# Editing a minibinder against Aphanomyces Aste57867_15408

The starting design was a 64-residue minibinder with four β-strands, two of which lay across a largely hydrophobic surface of the Aphanomyces protein Aste57867_15408. All structures and binding effects described here were computed rather than measured.

Target: MIAHRIVRSTRLHLAGVQARATPGPSPVFEALWTRMSPHVMGKPCFGVCSDFKDGSFTYLVAIEVEEGSVLPEADWVTMAIPEHDFAVFDHKGDFTTIGETWEAIMQAKDLARDFSIPSIEKYEAGLTCDGGLAIWVATKTVQ

Starting binder: RKLYFSYYFFFENEDGIFILTIISDKDGNVLSLSFRRVDDDEEYDPDFSDYELIEAAIVPFYKD

This is the structural model for those sequences.
Amino acid sequence: MIAHRIVRSTRLHLAGVQARATPGPSPVFEALWTRMSPHVMGKPCFGVCSDFKDGSFTYLVAIEVEEGSVLPEADWVTMAIPEHDFAVFDHKGDFTTIGETWEAIMQAKDLARDFSIPSIEKYEAGLTCDGGLAIWVATKTVQ
Amino acid sequence: RKLYFSYYFFFENEDGIFILTIISDKDGNVLSLSFRRVDDDEEYDPDFSDYELIEAAIVPFYKD
């Protein structure tokens, strides 16, 4: 098990742009990140894959917003991440090696993941490859 | 600096969990591709007909 910490996160309100996708490269990913670039200067941004169904998924590129705030553009969507426990994996190395961190997560038999909440990639410094990257996976609450 | 993407798609079948790893440029041209079971060096053909997609990560990065 690679090093991680358990964090109780308060409710998180994400807003941004999304698209439905299938496995593999697509211009849609560059388009989403390009469109969000003016909104992520000097602040964290988020990549979220959700709704895995029929070989496809929804990909959201987002920033954190206040609940009920006026969004910068009319076609932005919102996603609420409920208050929950997360295992947080800080990625060490460049972004071409994030797969090693994800493989360790996928092999962690002792990690009781809650798949009702999507996993989150958090980019601490926005669209910089030198900024911090963390993977947040929801865990089941131990009673 | 040029924009690239690394992609990680996790698939599951009765044999275990597999990872599809792709690096592409911003236009989607594939620069590298591998498909293997996690913790295994053996490459498999990327035929996903008997697999369930269970996780994905899309990671932009810049390189000279």

The binder's first strand presented F5, Y7, F9 and F11 to the target's P23–W33 stretch, while Y8 and F10 faced the target helix bearing W102. Its fourth strand ran past the target's F52, F57 and Y123, with a backbone hydrogen bond from I58 to target Y59. Binder R36 and E55 formed salt bridges with target E103 and R113, respectively. Each new design was made from the best so far, called the reference.

## S6V/F11M/E55N/A56V

Next to the reference, this design was predicted to bind far worse. Binder V6 lost the serine's hydrogen bond to the target's F95 backbone, M11 left target P23, and neutral N55 gave up the salt bridge to target R113. Binder V56 kept alanine's neighbours, so the polar losses were plausible contributors.

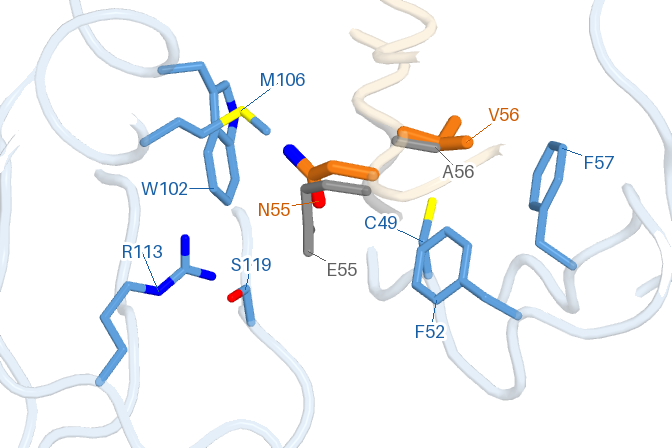
E55N and A56V near target C49, F52, F57, W102 and R113, with old side chains gray, new ones orange and target residues blue. Dashes in these pictures mark polar contacts in a single prediction; only those that persist from model to model count as bonds in the text.

## R1Q/F5V/F10R/L53M

Upon these edits, the complex was predicted to form far less readily, and no reliable placement emerged. Binder F5 had covered target F29 and W33, which valine would struggle to reach, and F10R brought a charge where a ring had met target W102 and M106.

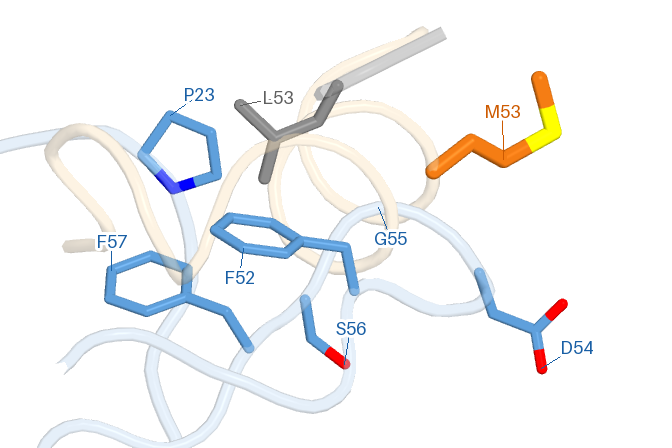
L53M laid onto the earlier pose, near target P23, F52 and F57.

## F10M/F11Y/A56S/Y62R

Predicted binding was on par with that of the reference, which stayed in place. Binder M10 still lay against target W102 and M106, suggesting that a flexible hydrophobic chain could replace the ring. Binder S56 still fitted among target C49, F52 and F57. Binder Y11 only grazed target P23, and R62 lost an already marginal contact.

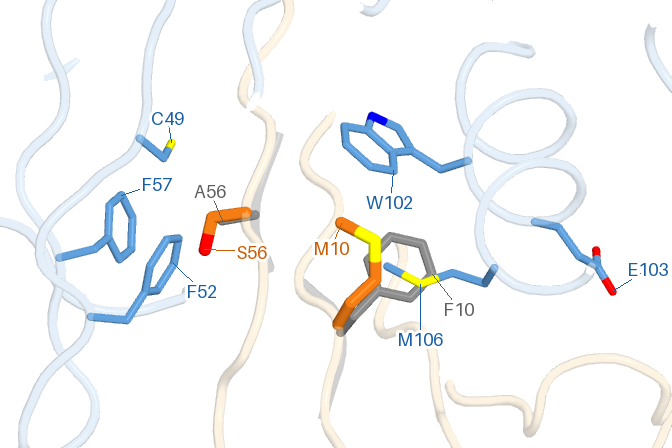
A56S and F10M near target C49, F52, F57, W102 and M106.

## L3R/F10L/F11L/P60A

This variant was predicted to bind far worse than the reference, with no dependable pose. Two binder rings became leucines, and alanine replaced the proline that had nestled against target W33, Y123 and L127. Reduced hydrophobic coverage was a possible cause.

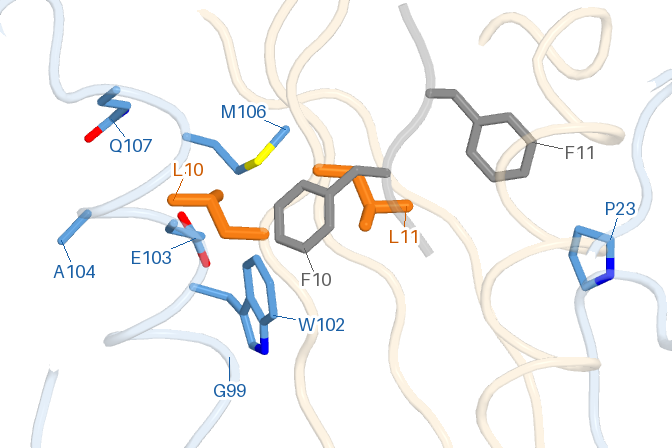
F10L and F11L laid onto the earlier pose, near target P23, W102 and M106.

## Y7A/R36I/P60M/F61I

The modelled complex formed far less readily, and its geometry was uncertain. The edits removed binder rings from target P25/F29 and F95/T96, along with the charge paired with target E103. Binder P60 was replaced again, though its share of the loss could not be separated.

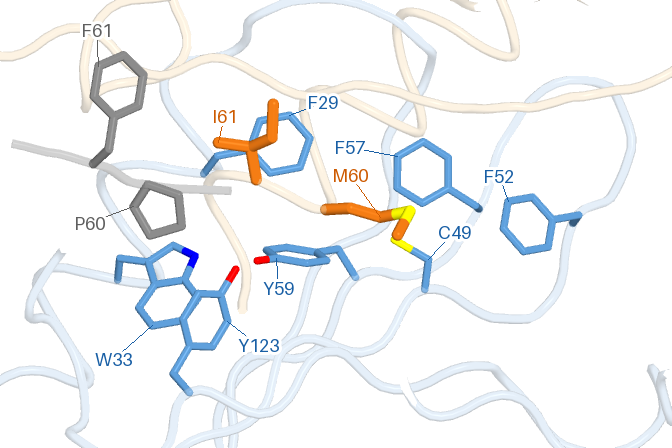
P60M and F61I laid onto the earlier pose, with target F29, W33, Y59 and Y123.

## G28A/A57S/I58V/K63R

Predicted binding was better than that of the reference, and all four edits were carried forward. Binder S57 stayed against target W102 while its hydroxyl reached target E121, an economical way to satisfy a carboxylate. Binder A28 settled against target P25–P27, and R63 paired with target D94. The smaller V58 lost target F57 but kept the backbone bond to target Y59. Any of the additions may have helped.

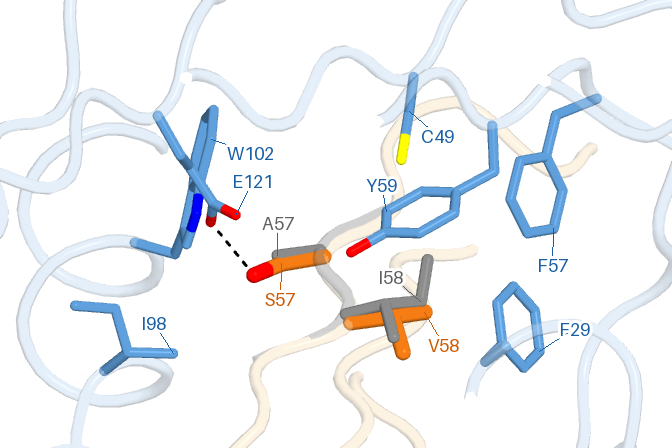
I58V and A57S near target F29, F57, Y59, W102 and E121.

## Y7R/F9Q/I22L/F61Q

Next to the new reference, this design was predicted to bind far worse and could not be placed reliably. Three binder rings became polar chains, probably poor partners for the target's P23, P25, F29 and F57.

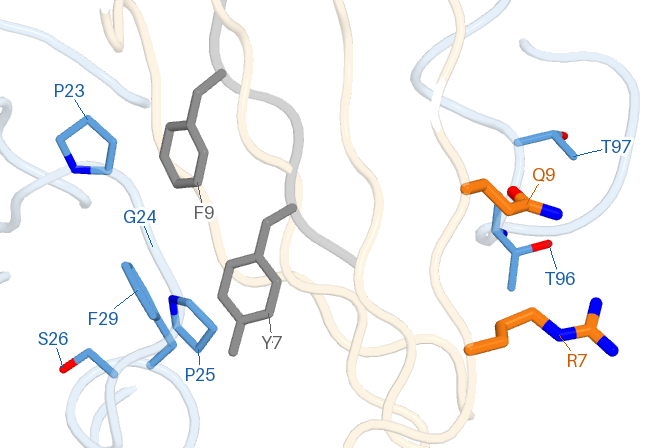
Y7R and F9Q laid onto the earlier pose, near target P23, G24, P25 and F29.

## L3V/A28I/E55D/F61M

The complex was predicted to form less readily. Binder D55 preserved the salt bridge to target R113, I28 kept its neighbours, and M61 touched target F95 and T96. Elsewhere, binder S6 lost its hydrogen bond to target F95, but the contacts offered no clear explanation.

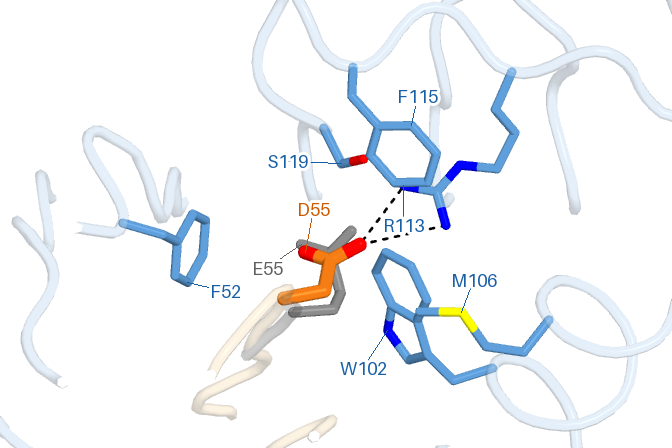
E55D near target W102, M106 and R113.

## Y7F/Y8T/R37K/Y62F

Computed binding was better than that of the reference, and this design took its place. Binder F62 extended from target C129 to M41 and L127, a hydrophobic patch that plausibly suited a ring without a hydroxyl. Binder F7 kept the tyrosine's contacts. T8 stayed against target G99 but gave up a hydrogen bond to target T96, and binder K37 made no lasting contact.

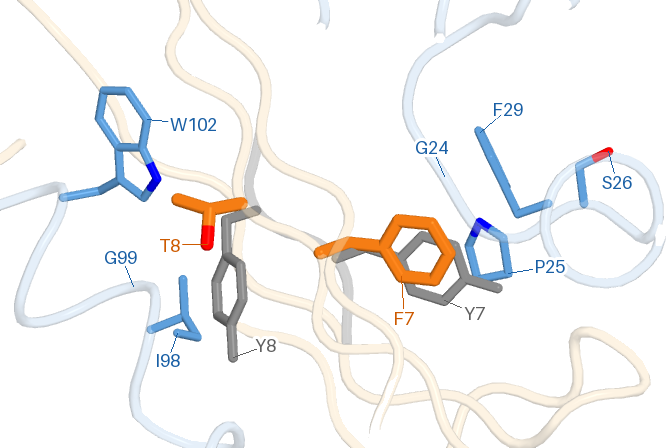
Y7F and Y8T near target G24, P25, F29 and G99.

## F5E/F10H/L53Y/E55Y

This variant was predicted to bind far worse than the reference, without a trustworthy pose. F5E placed an acid by the target's aromatic F29 and acidic E30, while E55Y removed the partner of target R113. Either could have hurt, as could the more polar ring at binder position 10 or the bulkier one at 53.

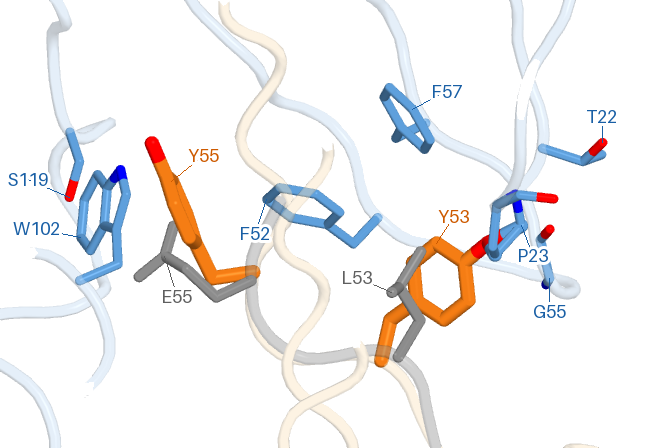
L53Y and E55Y near target P23, F52, F57 and W102.

## K26Q/V38W/D39E/L53I

Upon these edits, the modelled complex formed less readily. Binder I53, branched closer to the backbone than leucine, lost target F57, and E39 lost the backbone hydrogen bond to target E103. Binder W38 reached target M106, apparently without compensating.

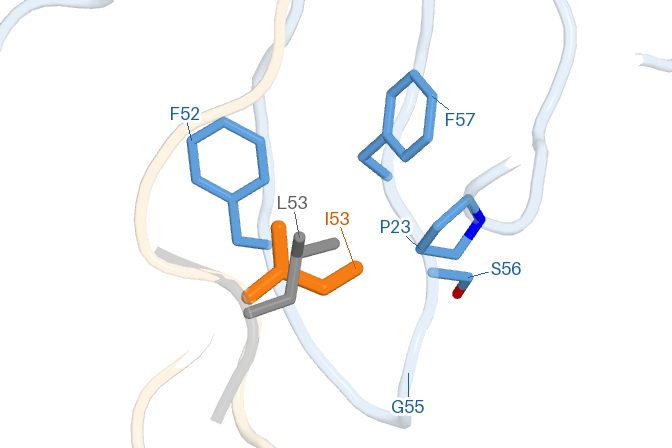
L53I near target P23, F52, G55, S56 and F57.

## L3K/F9D/E55L/V58Y

Predicted binding was worse than that of the reference despite new polar contacts. Binder K3 paired with target E30, and Y58 hydrogen-bonded to the target's T22 and G24 backbone. However, binder D9 lost target G24 and F57, and L55 could not pair with target R113. Those losses may have outweighed the gains.

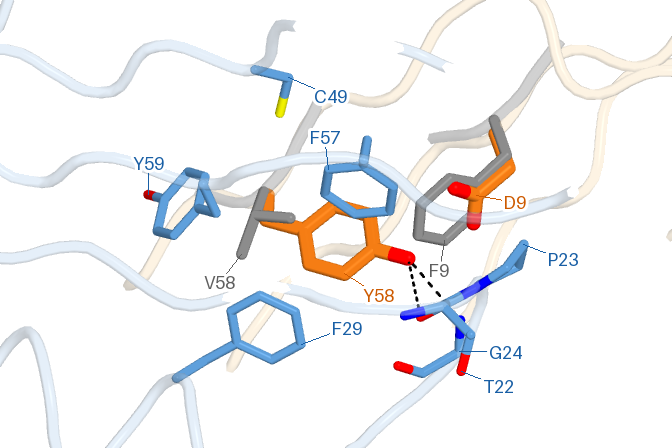
V58Y and F9D near target T22, P23, G24, F57 and Y59.

## F9R/F10L/F61L/F62W

This design was predicted to bind far worse than the reference. Binder R9 hydrogen-bonded to the target's P23 backbone but brought charge beside target F57. The larger W62 retained only target L127, while binder L10 and L61 kept their hydrophobic partners. The contacts only partly explained so large a drop.

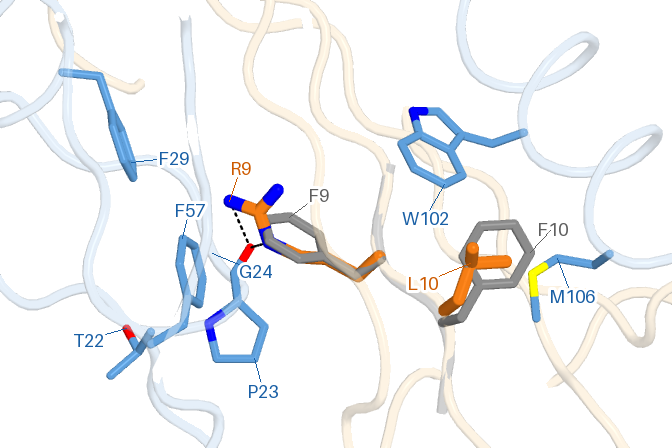
F9R and F10L near target P23, F57, W102 and M106.

## F11L/I23V/R36M/F62K

The complex was predicted to form less readily. Binder L11 and V23 no longer reached target P23 and T96, respectively, and M36 lost the salt bridge to target E103. Binder K62 kept only target C129, consistent with that patch preferring phenylalanine.

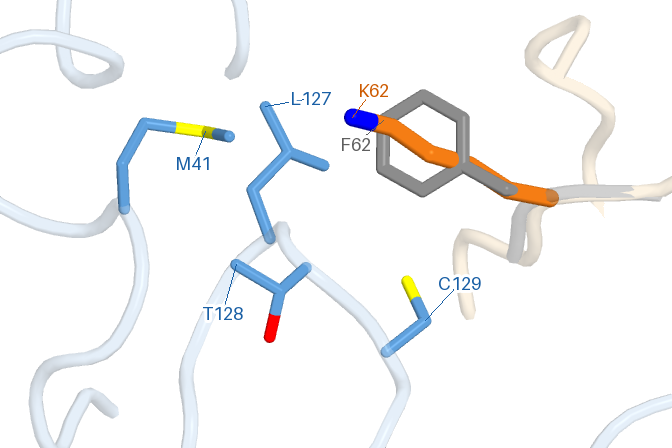
F62K near target M41, L127 and C129.

## F7R/I23M/E55P/F62I

Modelled binding was far worse than that of the reference. Binder R7 gained a salt bridge to target E30 but left target G24 and P25. Binder P55 lost target R113 and, lacking an amide hydrogen, may have disturbed its own strand. Binder I62 shifted to target T128, and M23 lost target T96.

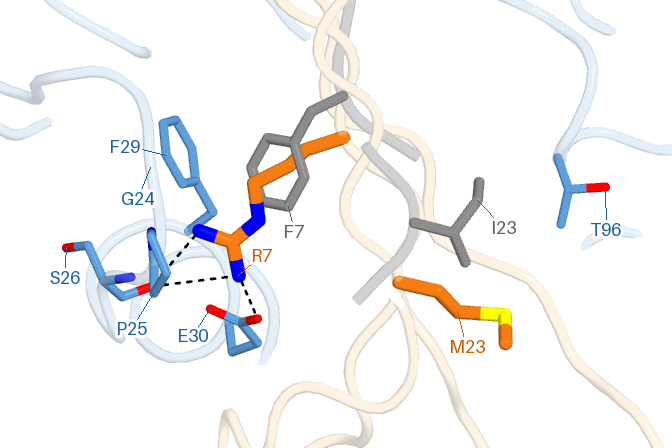
F7R and I23M near target P25, S26, F29, E30 and T96.

## R1F/F10Y/A28L/D39P

Next to the reference, this variant was predicted to bind worse. Binder Y10 hydrogen-bonded to the target's W102 and E103 backbone, but P39 lost the backbone bond to target E103, and binder F5 slipped off target W33. Binder F1 and L28 kept their predecessors' partners, leaving no single cause evident.

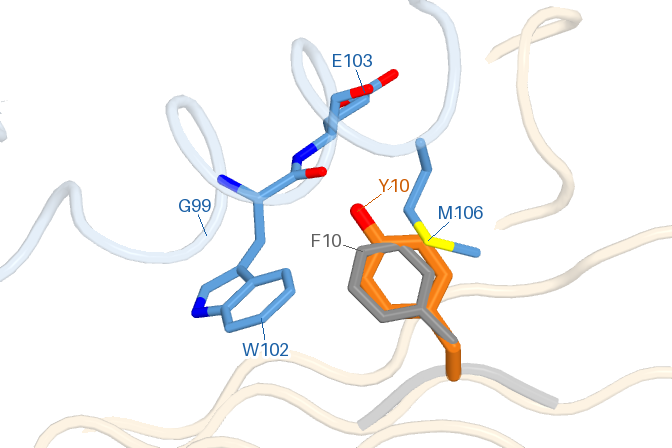
F10Y near target G99, W102, E103 and M106.

## The best design and what the target wants

The best design combined G28A/A57S/I58V/K63R with Y7F/Y8T/R37K/Y62F. It was predicted to bind better than the start, with a confidently modelled interface.

Final binder: RKLYFSFTFFFENEDGIFILTIISDKDANVLSLSFRKVDDDEEYDPDFSDYELIEASVVPFFRD

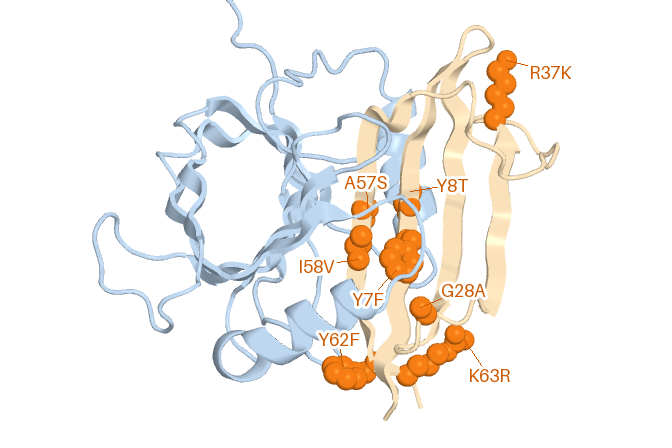
The final complex, with the target pale blue, the binder pale orange and the side chains that differ from the start as orange spheres.

Because edits came in groups, individual preferences remained inferences. The predictions favored rings at binder positions 5, 7, 9 and 11 against the target's P23–W33 stretch and F57, and phenylalanine or methionine at 10 against target W102 and M106. On the fourth strand, they favored L53, a small residue at 56, serine at 57 for target E121, and valine at 58 with its backbone bond to target Y59. Binder V59, P60, F61 and F62 completed the hydrophobic cover, from target F95 across to W33 and M41.

Around this core, the predictions favored keeping binder E55 opposite target R113, along with S6 and D39 and their hydrogen bonds. They disfavored designs that put charged side chains at binder positions 5, 7 or 9, replaced P60, or traded hydrophobic cover for an extra polar contact.